# Mutating a minibinder against an Oribacterium protein

The target was a putative nucleic acid-binding protein from Oribacterium.

Target sequence: MKKNEQMLQKKNIKIFLDTNVLLNYITNREDDELEASIEIIKSCAFGQYEGYISLQCLPTIWFVLRKYDNEIKRSALRELCSIFTIVNISQMEVLDAINHTVFTDFEDCLQSKCAKEADADFIITCNGKDFLHSEVRALSPNQFLNLIAY

Starting binder sequence: NLELKFKVRPFISALGRAVNRQIREGEDPKDYKKILKEYKEEYAEDFKSEGQKEVYKKVSEALDELVEKYGDNPKKLLKAIEKLVDKMIKELQ

This is the structural model for those sequences.
């Protein structure tokens, strides 16, 4: 019996995507994780997984696409909102992130709290080292695809 | 064209999500011709220029063909929709 069938007989897998995974998708950036990132995002678009992203990734994407017309930037954000649920956190959780001295990257600490707020099963990130202290398990795009194949 | 890629994926994926939901929930077959008509109406306004409208028409006709051919087999329909999105995105490069 395929391992994927056992997971599919359960409820939908919830995944939270790191901003850089989204950027690879949007820009088609060459990198070892690109094919896996595209596959995961396509699967979210088709409803295979419940996909979540942080609110703060939207202004980052707007900035990265700054050389393009606003209509192109709006189209990119509309696509992402058609695929993903936007997650935000409370002021209290922001203050907790500020005081989280062992989490070295503040932005990633905030994303980790968003993933927890969404009750995500996994964080998908190309920089798993940045999420070492996350309460939600972090996997690379390829690691995630390998995990669900079993 | 980057803008077209951002418009085509959501349009095709909307039908794919509906088919995937039927498969996962084990529900009675849905009327995919009616569902596709609704999505066509929803997404039509996203394609504003004459070139974009031409792409919208091409995608719409391709989806019509898939629903006609595979409407009674949701698993085959889903696979065909997945292939269609890959094909259309590749052609827009």
């Amino acid at each position: 019996m395929k391992k994927n069938e056992q997971m599919l007989q359960k409820k939908n897998i919830k995944i939270f995507l790191d901003t850089n995974v989204l950027l690879n998708y949007i820009t088609n950036r060459e990198d070892d994780e690109l094919e896996a990132s595209i596959e995961i995002i396509k699967s979210c678009a088709f409803g295979q997984y419940e996909g979540y992203i942080s609110l703060q990734c939207l202004p980052t994407i707007w900035f990265v696409l700054r050389k393009y017309d606003n209509e192109i930037k709006r189209s990119a954000l509309r696509e992402l909102c058609s695929i993903f649920t936007i997650v935000n956190i409370s002021q209290m959780e922001v203050l907790d992130a500020i005081n989280h001295t062992v989490f070295t990257d503040f932005e990633d600490c905030l994303q980790s709290k968003c993933a927890k707020e969404a009750d995500a099963d996994f964080i998908i990130t190309c920089n798993g080292k940045d999420f070492l202290h996350s309460e939600v398990r972090a996997l690379s795009p390829n690691q995630f695809l390998n995990l669900i194949a079993y | 064209n980057l803008e077209l890629k951002f418009k085509v994926r959501p349009f095709i994926s909307a039908l794919g999500r509906a088919v995937n939901r039927q498969i996962r929930e084990g529900e009675d077959p849905k009327d995919y011709k009616k569902i596709l008509k609704e999505y066509k109406e929803e997404y039509a306004e996203d394609f504003k220029s004459e070139g974009q409208k031409e792409v919208y028409k091409k995608v719409s006709e391709a989806l019509d063909e898939l629903v006609e051919k595979y409407g009674d087999n949701p698993k085959k329909l889903l696979k065909a929709i997945e292939k269609l999105v890959d094909k259309m995105i590749k052609e827009l490069q």

All structures and changes in binding described here were computed, not measured.

## 1. p.Val85Ala

Val85, in the binder's fourth helix, rested against target Phe46. Binding to the target, given p.Val85Ala, was predicted to stay level. Alanine still reached Phe46, suggesting that valine's extra methyl groups contributed little. The starting sequence remained the working design, the one on which the next variant was built.

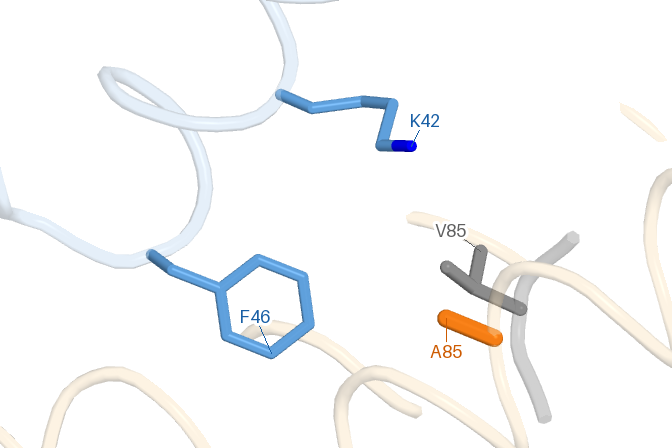
The p.Val85Ala site with target Lys42 and Phe46, showing the old side chain in gray, the new one in orange and target residues in blue. The close-ups each come from a single predicted structure, whose polar contacts are dashed; the text follows the consensus of the predictions, so the two can differ.

## 2. p.Leu15Phe

Leu15, in the binder's first helix, had no consistent contact with the target. The predicted effect of p.Leu15Phe on binding was favorable, and this variant became the working design. Phe15 made no consistent contact either. Nearby, binder Arg17 came to lie against target Gly47, while binder Asn20 lost its hydrogen bond to that glycine's backbone. The contacts did not explain the gain, though the ring may have altered how the helix sat within the binder.

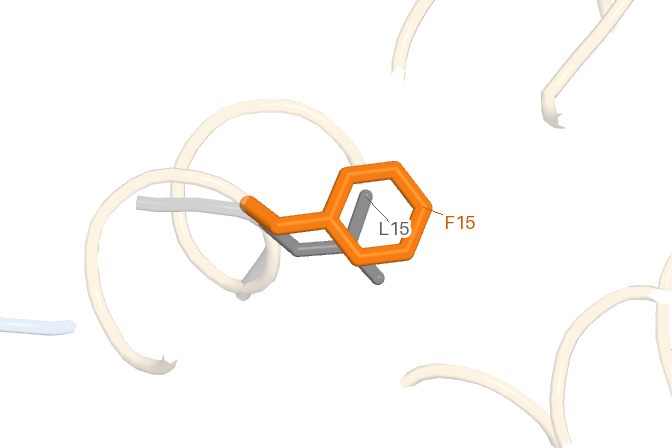
The p.Leu15Phe site, with no target residue near enough to be drawn.

## 3. p.Phe6Trp

Binder Phe6, in the first helix, nestled among target Ile26, Ile72, Ser75 and Ala76. The models marked p.Phe6Trp as a likely setback, and it was discarded. Tryptophan kept those neighbors and also reached target Leu65, so extra contact did not guarantee a better design. Its double ring may have been too bulky to sit comfortably.

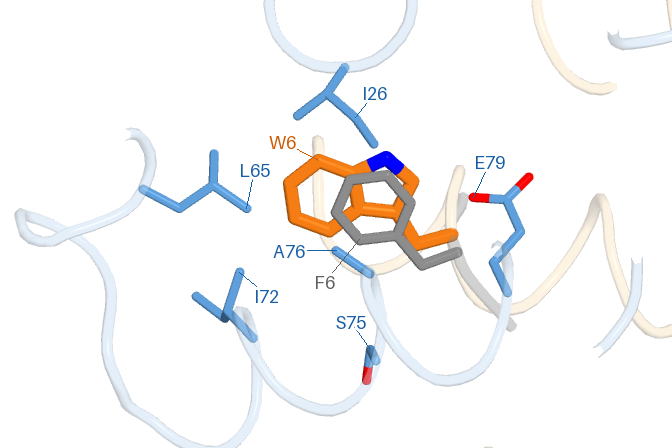
The p.Phe6Trp site with target Ile26, Leu65, Ile72, Ser75 and Ala76.

## 4. p.Asp86Tyr

Asp86, in the binder's fourth helix, formed a salt bridge with target Lys42. With p.Asp86Tyr, predicted binding dropped, so aspartate stayed. Tyrosine found no lasting partner on the target, and binder Arg17 lost touch with target Gly47. Giving up a charge pair with nothing in return was the probable cost.

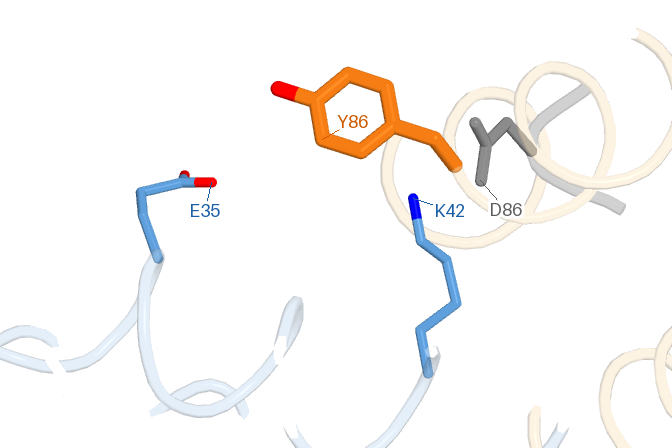
The p.Asp86Tyr site with target Glu35 and Lys42.

## 5. p.Arg17Phe

Arg17, in the binder's first helix, lay against target Phe46 and Gly47 and hydrogen-bonded to the backbone of Ala45. The computed effect of p.Arg17Phe was unfavorable, and the working design was unchanged. Phenylalanine still touched Phe46 and Gly47 but could not form the hydrogen bond. A rigid, nonpolar ring perhaps fitted poorly beside the target's polar backbone.

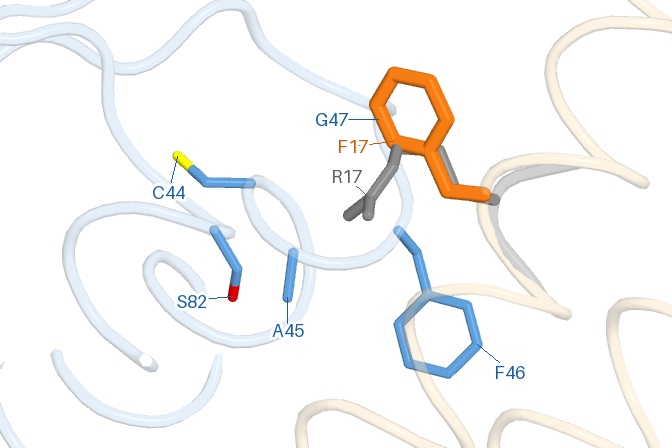
The p.Arg17Phe site with target Ala45, Phe46 and Gly47.

## 6. p.Arg17Trp

The next mutation replaced the same binder arginine, beside target Ala45, Phe46 and Gly47, with tryptophan. By prediction, p.Arg17Trp was a severe setback, and it was rejected. The binder could not be placed reliably on the target, leaving no new contacts to interpret. Together with the phenylalanine variant, this suggested that larger rings were harder to accommodate here.

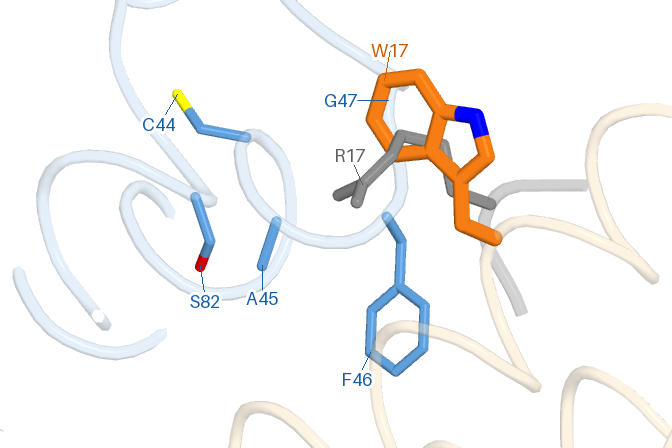
The p.Arg17Trp site with target Cys44, Ala45, Phe46 and Gly47.

## 7. p.Phe6His

Histidine was tried in place of binder Phe6, the ring lying among target Ile26, Ile72, Ser75 and Ala76. Modelled binding held about level with p.Phe6His, and phenylalanine was retained. His6 touched Ser75 and Ala76, let go of the isoleucines and formed a hydrogen bond to target Glu79. The new polar bond may have offset the lost hydrophobic contact.

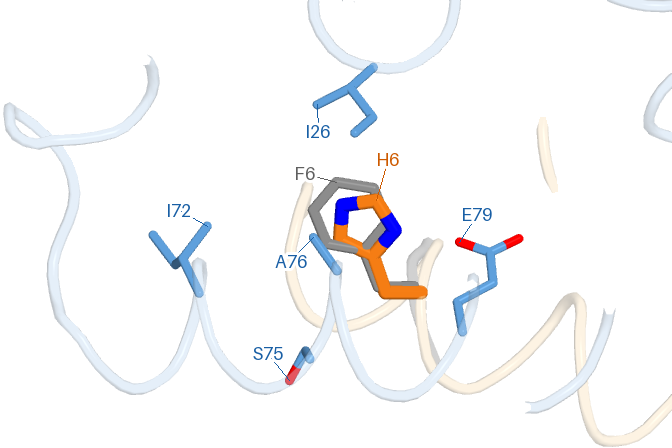
The p.Phe6His site with target Ile26, Ile72, Ser75, Ala76 and Glu79.

## 8. p.Phe6Arg

Arginine then took the place of binder Phe6 in that largely nonpolar patch around target Ile26 and Ile72. The predicted effect of p.Phe6Arg was strongly unfavorable, and it went no further. No trustworthy arrangement of the complex emerged. A site that accepted the compact rings of phenylalanine and histidine was probably ill suited to a long, charged side chain.

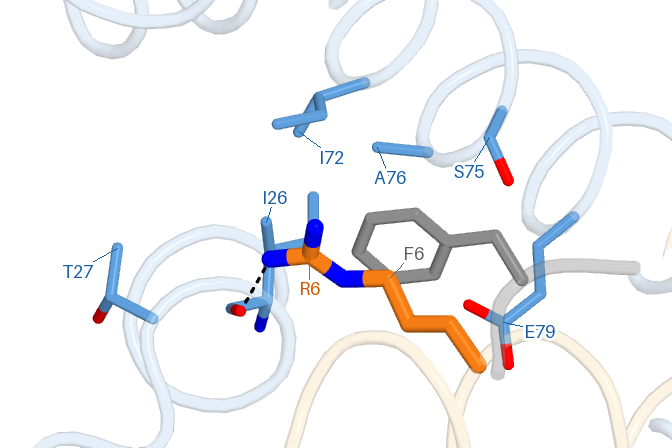
The p.Phe6Arg site with target Ile26, Ile72, Ser75, Ala76 and Glu79.

## 9. p.Lys7Glu

Lys7, in the binder's first helix, only grazed target Glu71 and Ser75. The calculations made p.Lys7Glu a likely step backward, so lysine was kept. Glu7 gained a hydrogen bond to Ser75, and binder Glu3 no longer sat close to the like-charged Glu71. Both changes looked helpful, but putting a new negative charge near Glu71 may have outweighed them.

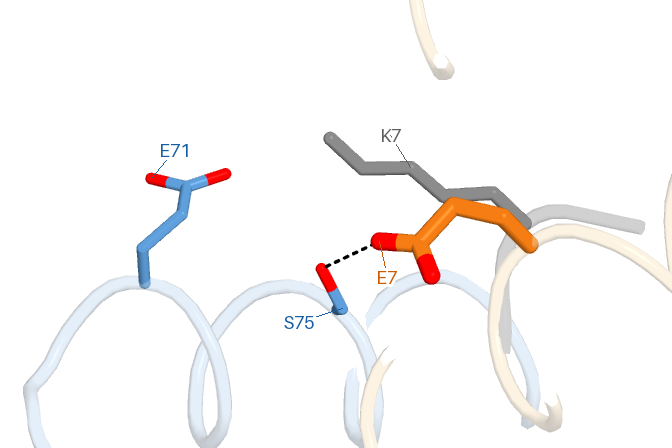
The p.Lys7Glu site with target Glu71 and Ser75.

## 10. p.Gly16Trp

Gly16, in the binder's first helix, just brushed target Phe46. Given p.Gly16Trp, binding was predicted to fall sharply, and the variant was abandoned. The modelling gave no dependable position for the binder. Glycine's lack of a side chain presumably let the helix approach the target closely, and tryptophan may have blocked that approach.

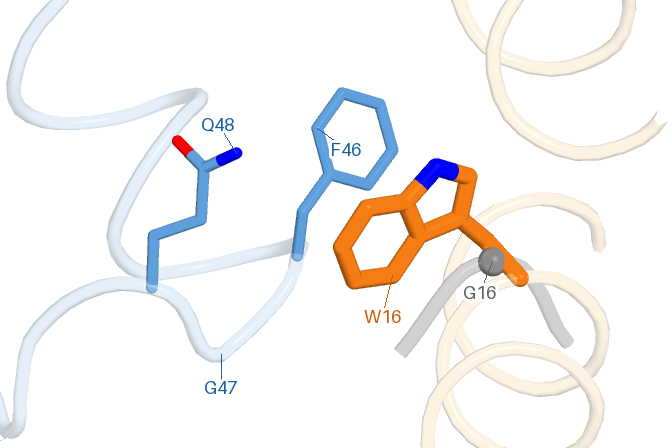
The p.Gly16Trp site with target Phe46, Gly47 and Gln48.

## 11. p.Arg9Trp

Arg9, in the binder's first helix, lay against target Tyr25 and Glu79, with a hydrogen bond to the former and a salt bridge to the latter. The modelled effect of p.Arg9Trp was unfavorable, so arginine remained. Tryptophan touched target Ile41, Lys42, Ala45, Glu79 and Ile83 and hydrogen-bonded to Glu79, while binder Lys5 came against Tyr25. The broader contact apparently could not replace the salt bridge and the bond to Tyr25.

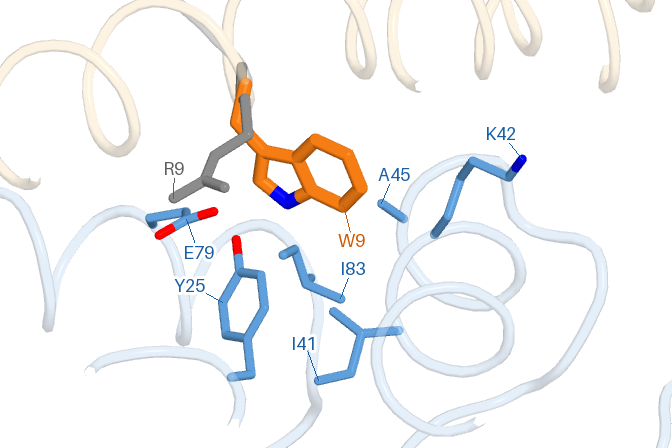
The p.Arg9Trp site with target Tyr25, Ile41, Lys42, Ala45, Glu79 and Ile83.

## 12. p.Asp46Tyr

Asp46, in the binder's second helix, had no regular partner on the target. According to the models, p.Asp46Tyr was likely an improvement, and it joined p.Leu15Phe in the working design. Tyr46 settled against target Arg78. Elsewhere, binder Lys7 gained a salt bridge to target Glu71 and binder Arg17 a hydrogen bond to the backbone of target Cys44, although binder Glu3 drew near the like-charged target Asp69. Aromatic rings pair well with arginine side chains, so the gain plausibly came from extending the interface to Arg78.

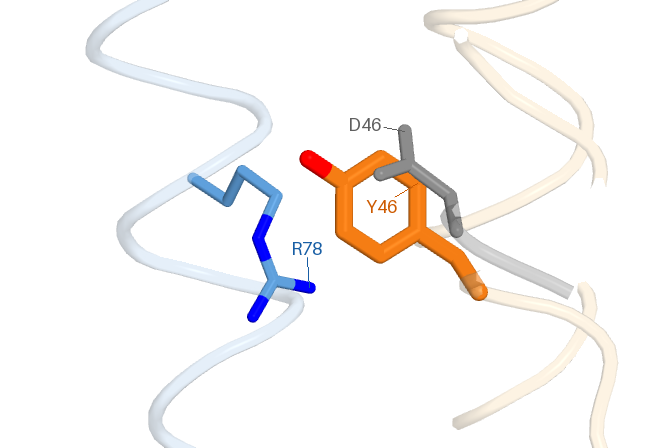
The p.Asp46Tyr site with target Arg78.

## 13. p.Arg24Asp

Arg24, late in the binder's first helix, hydrogen-bonded to Asn12 in a target loop. Predicted binding stayed about level under p.Arg24Asp, which was not adopted. Aspartate instead leaned against target Lys11 and formed a salt bridge with it. Even a charge reversal seemed tolerable here, perhaps because another polar partner was within reach.

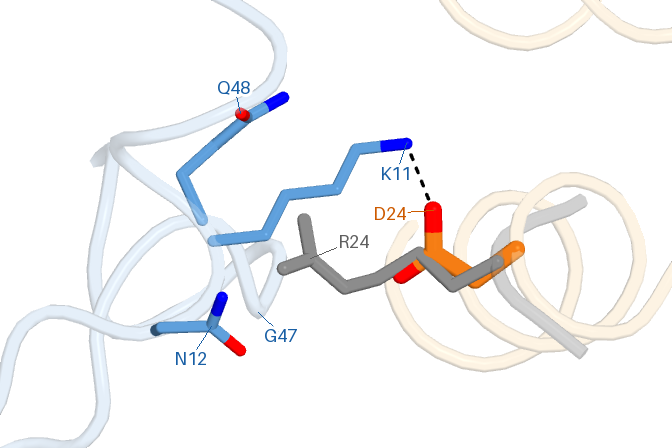
The p.Arg24Asp site with target Lys11 and Asn12.

## 14. p.Val85Tyr

Binder Val85, still in contact with target Phe46, was changed to tyrosine. The computed effect of p.Val85Tyr on binding was favorable, and it was added to the working design. Tyr85 lay against both Phe46 and target Lys42, although a backbone hydrogen bond linking binder Glu82 to Lys42 disappeared. Since alanine had done about as well as valine, the position probably had unused room that a longer, aromatic side chain could fill.

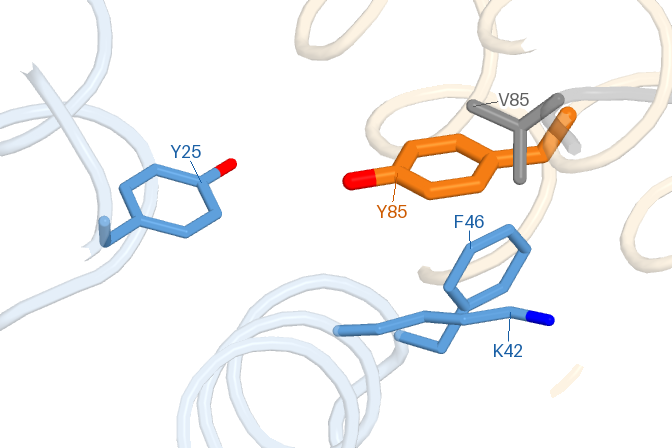
The p.Val85Tyr site with target Tyr25, Lys42 and Phe46.

## 15. p.Glu3Trp

Glu3, near the start of the binder's first helix, touched target Ile72 and sat close to the like-charged Glu71. In the predictions, p.Glu3Trp came out as a wash and was left aside. Tryptophan kept the Ile72 contact and removed the charge, but binder Leu2 lost contact with target Tyr68. The changes may have canceled, or this end of the helix may have mattered little.

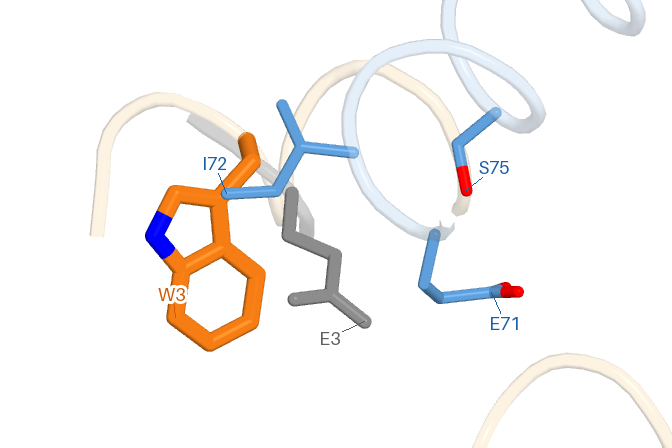
The p.Glu3Trp site with target Glu71, Ile72 and Ser75.

## 16. p.Arg24Gln

In the working design, binder Arg24 now hydrogen-bonded to target Asn12 and the backbone of Leu8. With p.Arg24Gln, binding was expected to remain level, and arginine stayed. Glutamine kept the bond to Asn12 and exchanged the Leu8 backbone for that of target Gly47, while binder Arg17 bonded to the backbone of target Ala45. As with aspartate, one polar arrangement seemed as good as another.

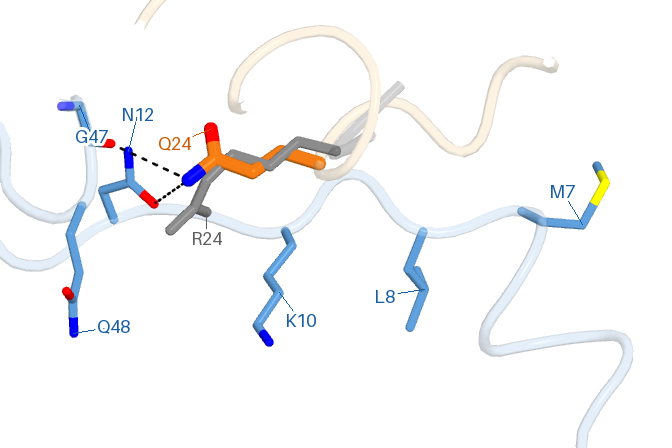
The p.Arg24Gln site with target Leu8, Asn12 and Gly47.

## 17. p.Arg17Ser

Binder Arg17 still lay against target Phe46 and Gly47, but now hydrogen-bonded to the backbones of target Ser82 and Ile83. The predicted effect of p.Arg17Ser was roughly neutral, and it was not carried forward. Serine kept only the Phe46 contact. Arginine's hydrogen bonds therefore looked dispensable, at least in this design, which suggested that the earlier aromatic variants had suffered mainly from their rigid bulk.

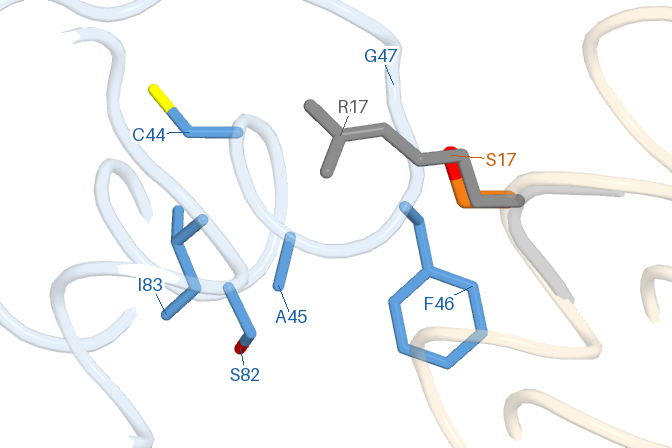
The p.Arg17Ser site with target Phe46, Gly47, Ser82 and Ile83.

## 18. p.Lys7Ile

Binder Lys7 by now rested against target Glu71 and Ser75 and formed a salt bridge with Glu71. The models indicated that p.Lys7Ile was likely a wash, so the working design stood. Isoleucine only skimmed Ser75, and binder Arg17 gained a hydrogen bond to the backbone of target Ala45. The salt bridge seemed to add little: an uncharged residue was tolerated here, whereas a negative one had not been in an earlier design.

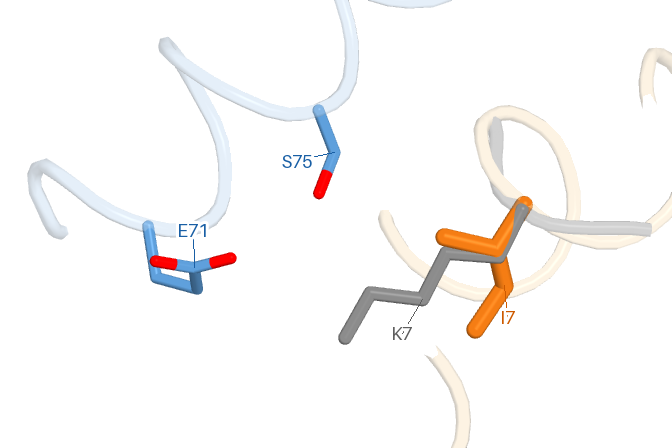
The p.Lys7Ile site with target Glu71 and Ser75.

## What the target favored

The best design carried p.Leu15Phe/p.Asp46Tyr/p.Val85Tyr. It was predicted to bind far better than the starting binder, and its interface was modelled with confidence.

Final binder sequence: NLELKFKVRPFISAFGRAVNRQIREGEDPKDYKKILKEYKEEYAEYFKSEGQKEVYKKVSEALDELVEKYGDNPKKLLKAIEKLYDKMIKELQ

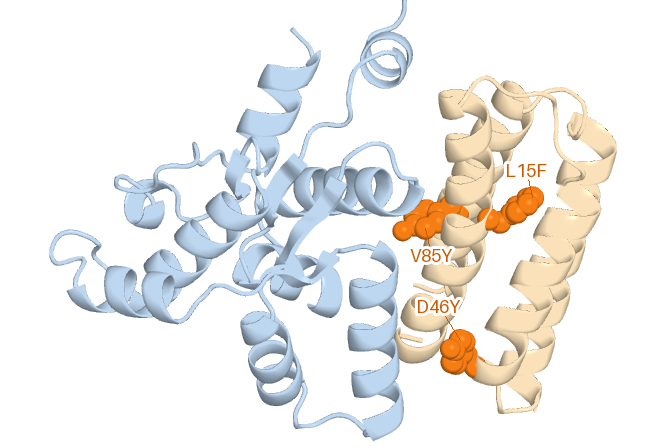
The whole final complex, with the target in pale blue, the binder in pale orange and the side chains that differ from the start as orange spheres.

The modelled interface rested on the binder's first and fourth helices. These gathered around target Phe46, with binder Ser13, Arg17, Leu78, Ile81, Glu82 and Tyr85 against it and Asn20 bonded to its backbone.

The predictions favored tyrosine at binder position 85, against target Lys42 and Phe46, and at binder position 46, against target Arg78. They also favored binder Phe15, apparently for an indirect effect. Binder position 6 called for a compact ring, phenylalanine or histidine, beside target Ser75 and Ala76. Two charge pairs appeared worth keeping: binder Arg9 with target Glu79, and binder Asp86 with target Lys42. Binder positions 3 and 24 accepted the replacements tried, as did position 7 with isoleucine and position 17 with serine.

On the binder, the predictions argued against tryptophan or arginine at position 6, glutamate at 7, tryptophan in place of Gly16 and large aromatic rings at 17. Added bulk was predicted to help where there seemed to be room for it, and to hurt where it probably crowded a close fit or displaced one of those charge pairs.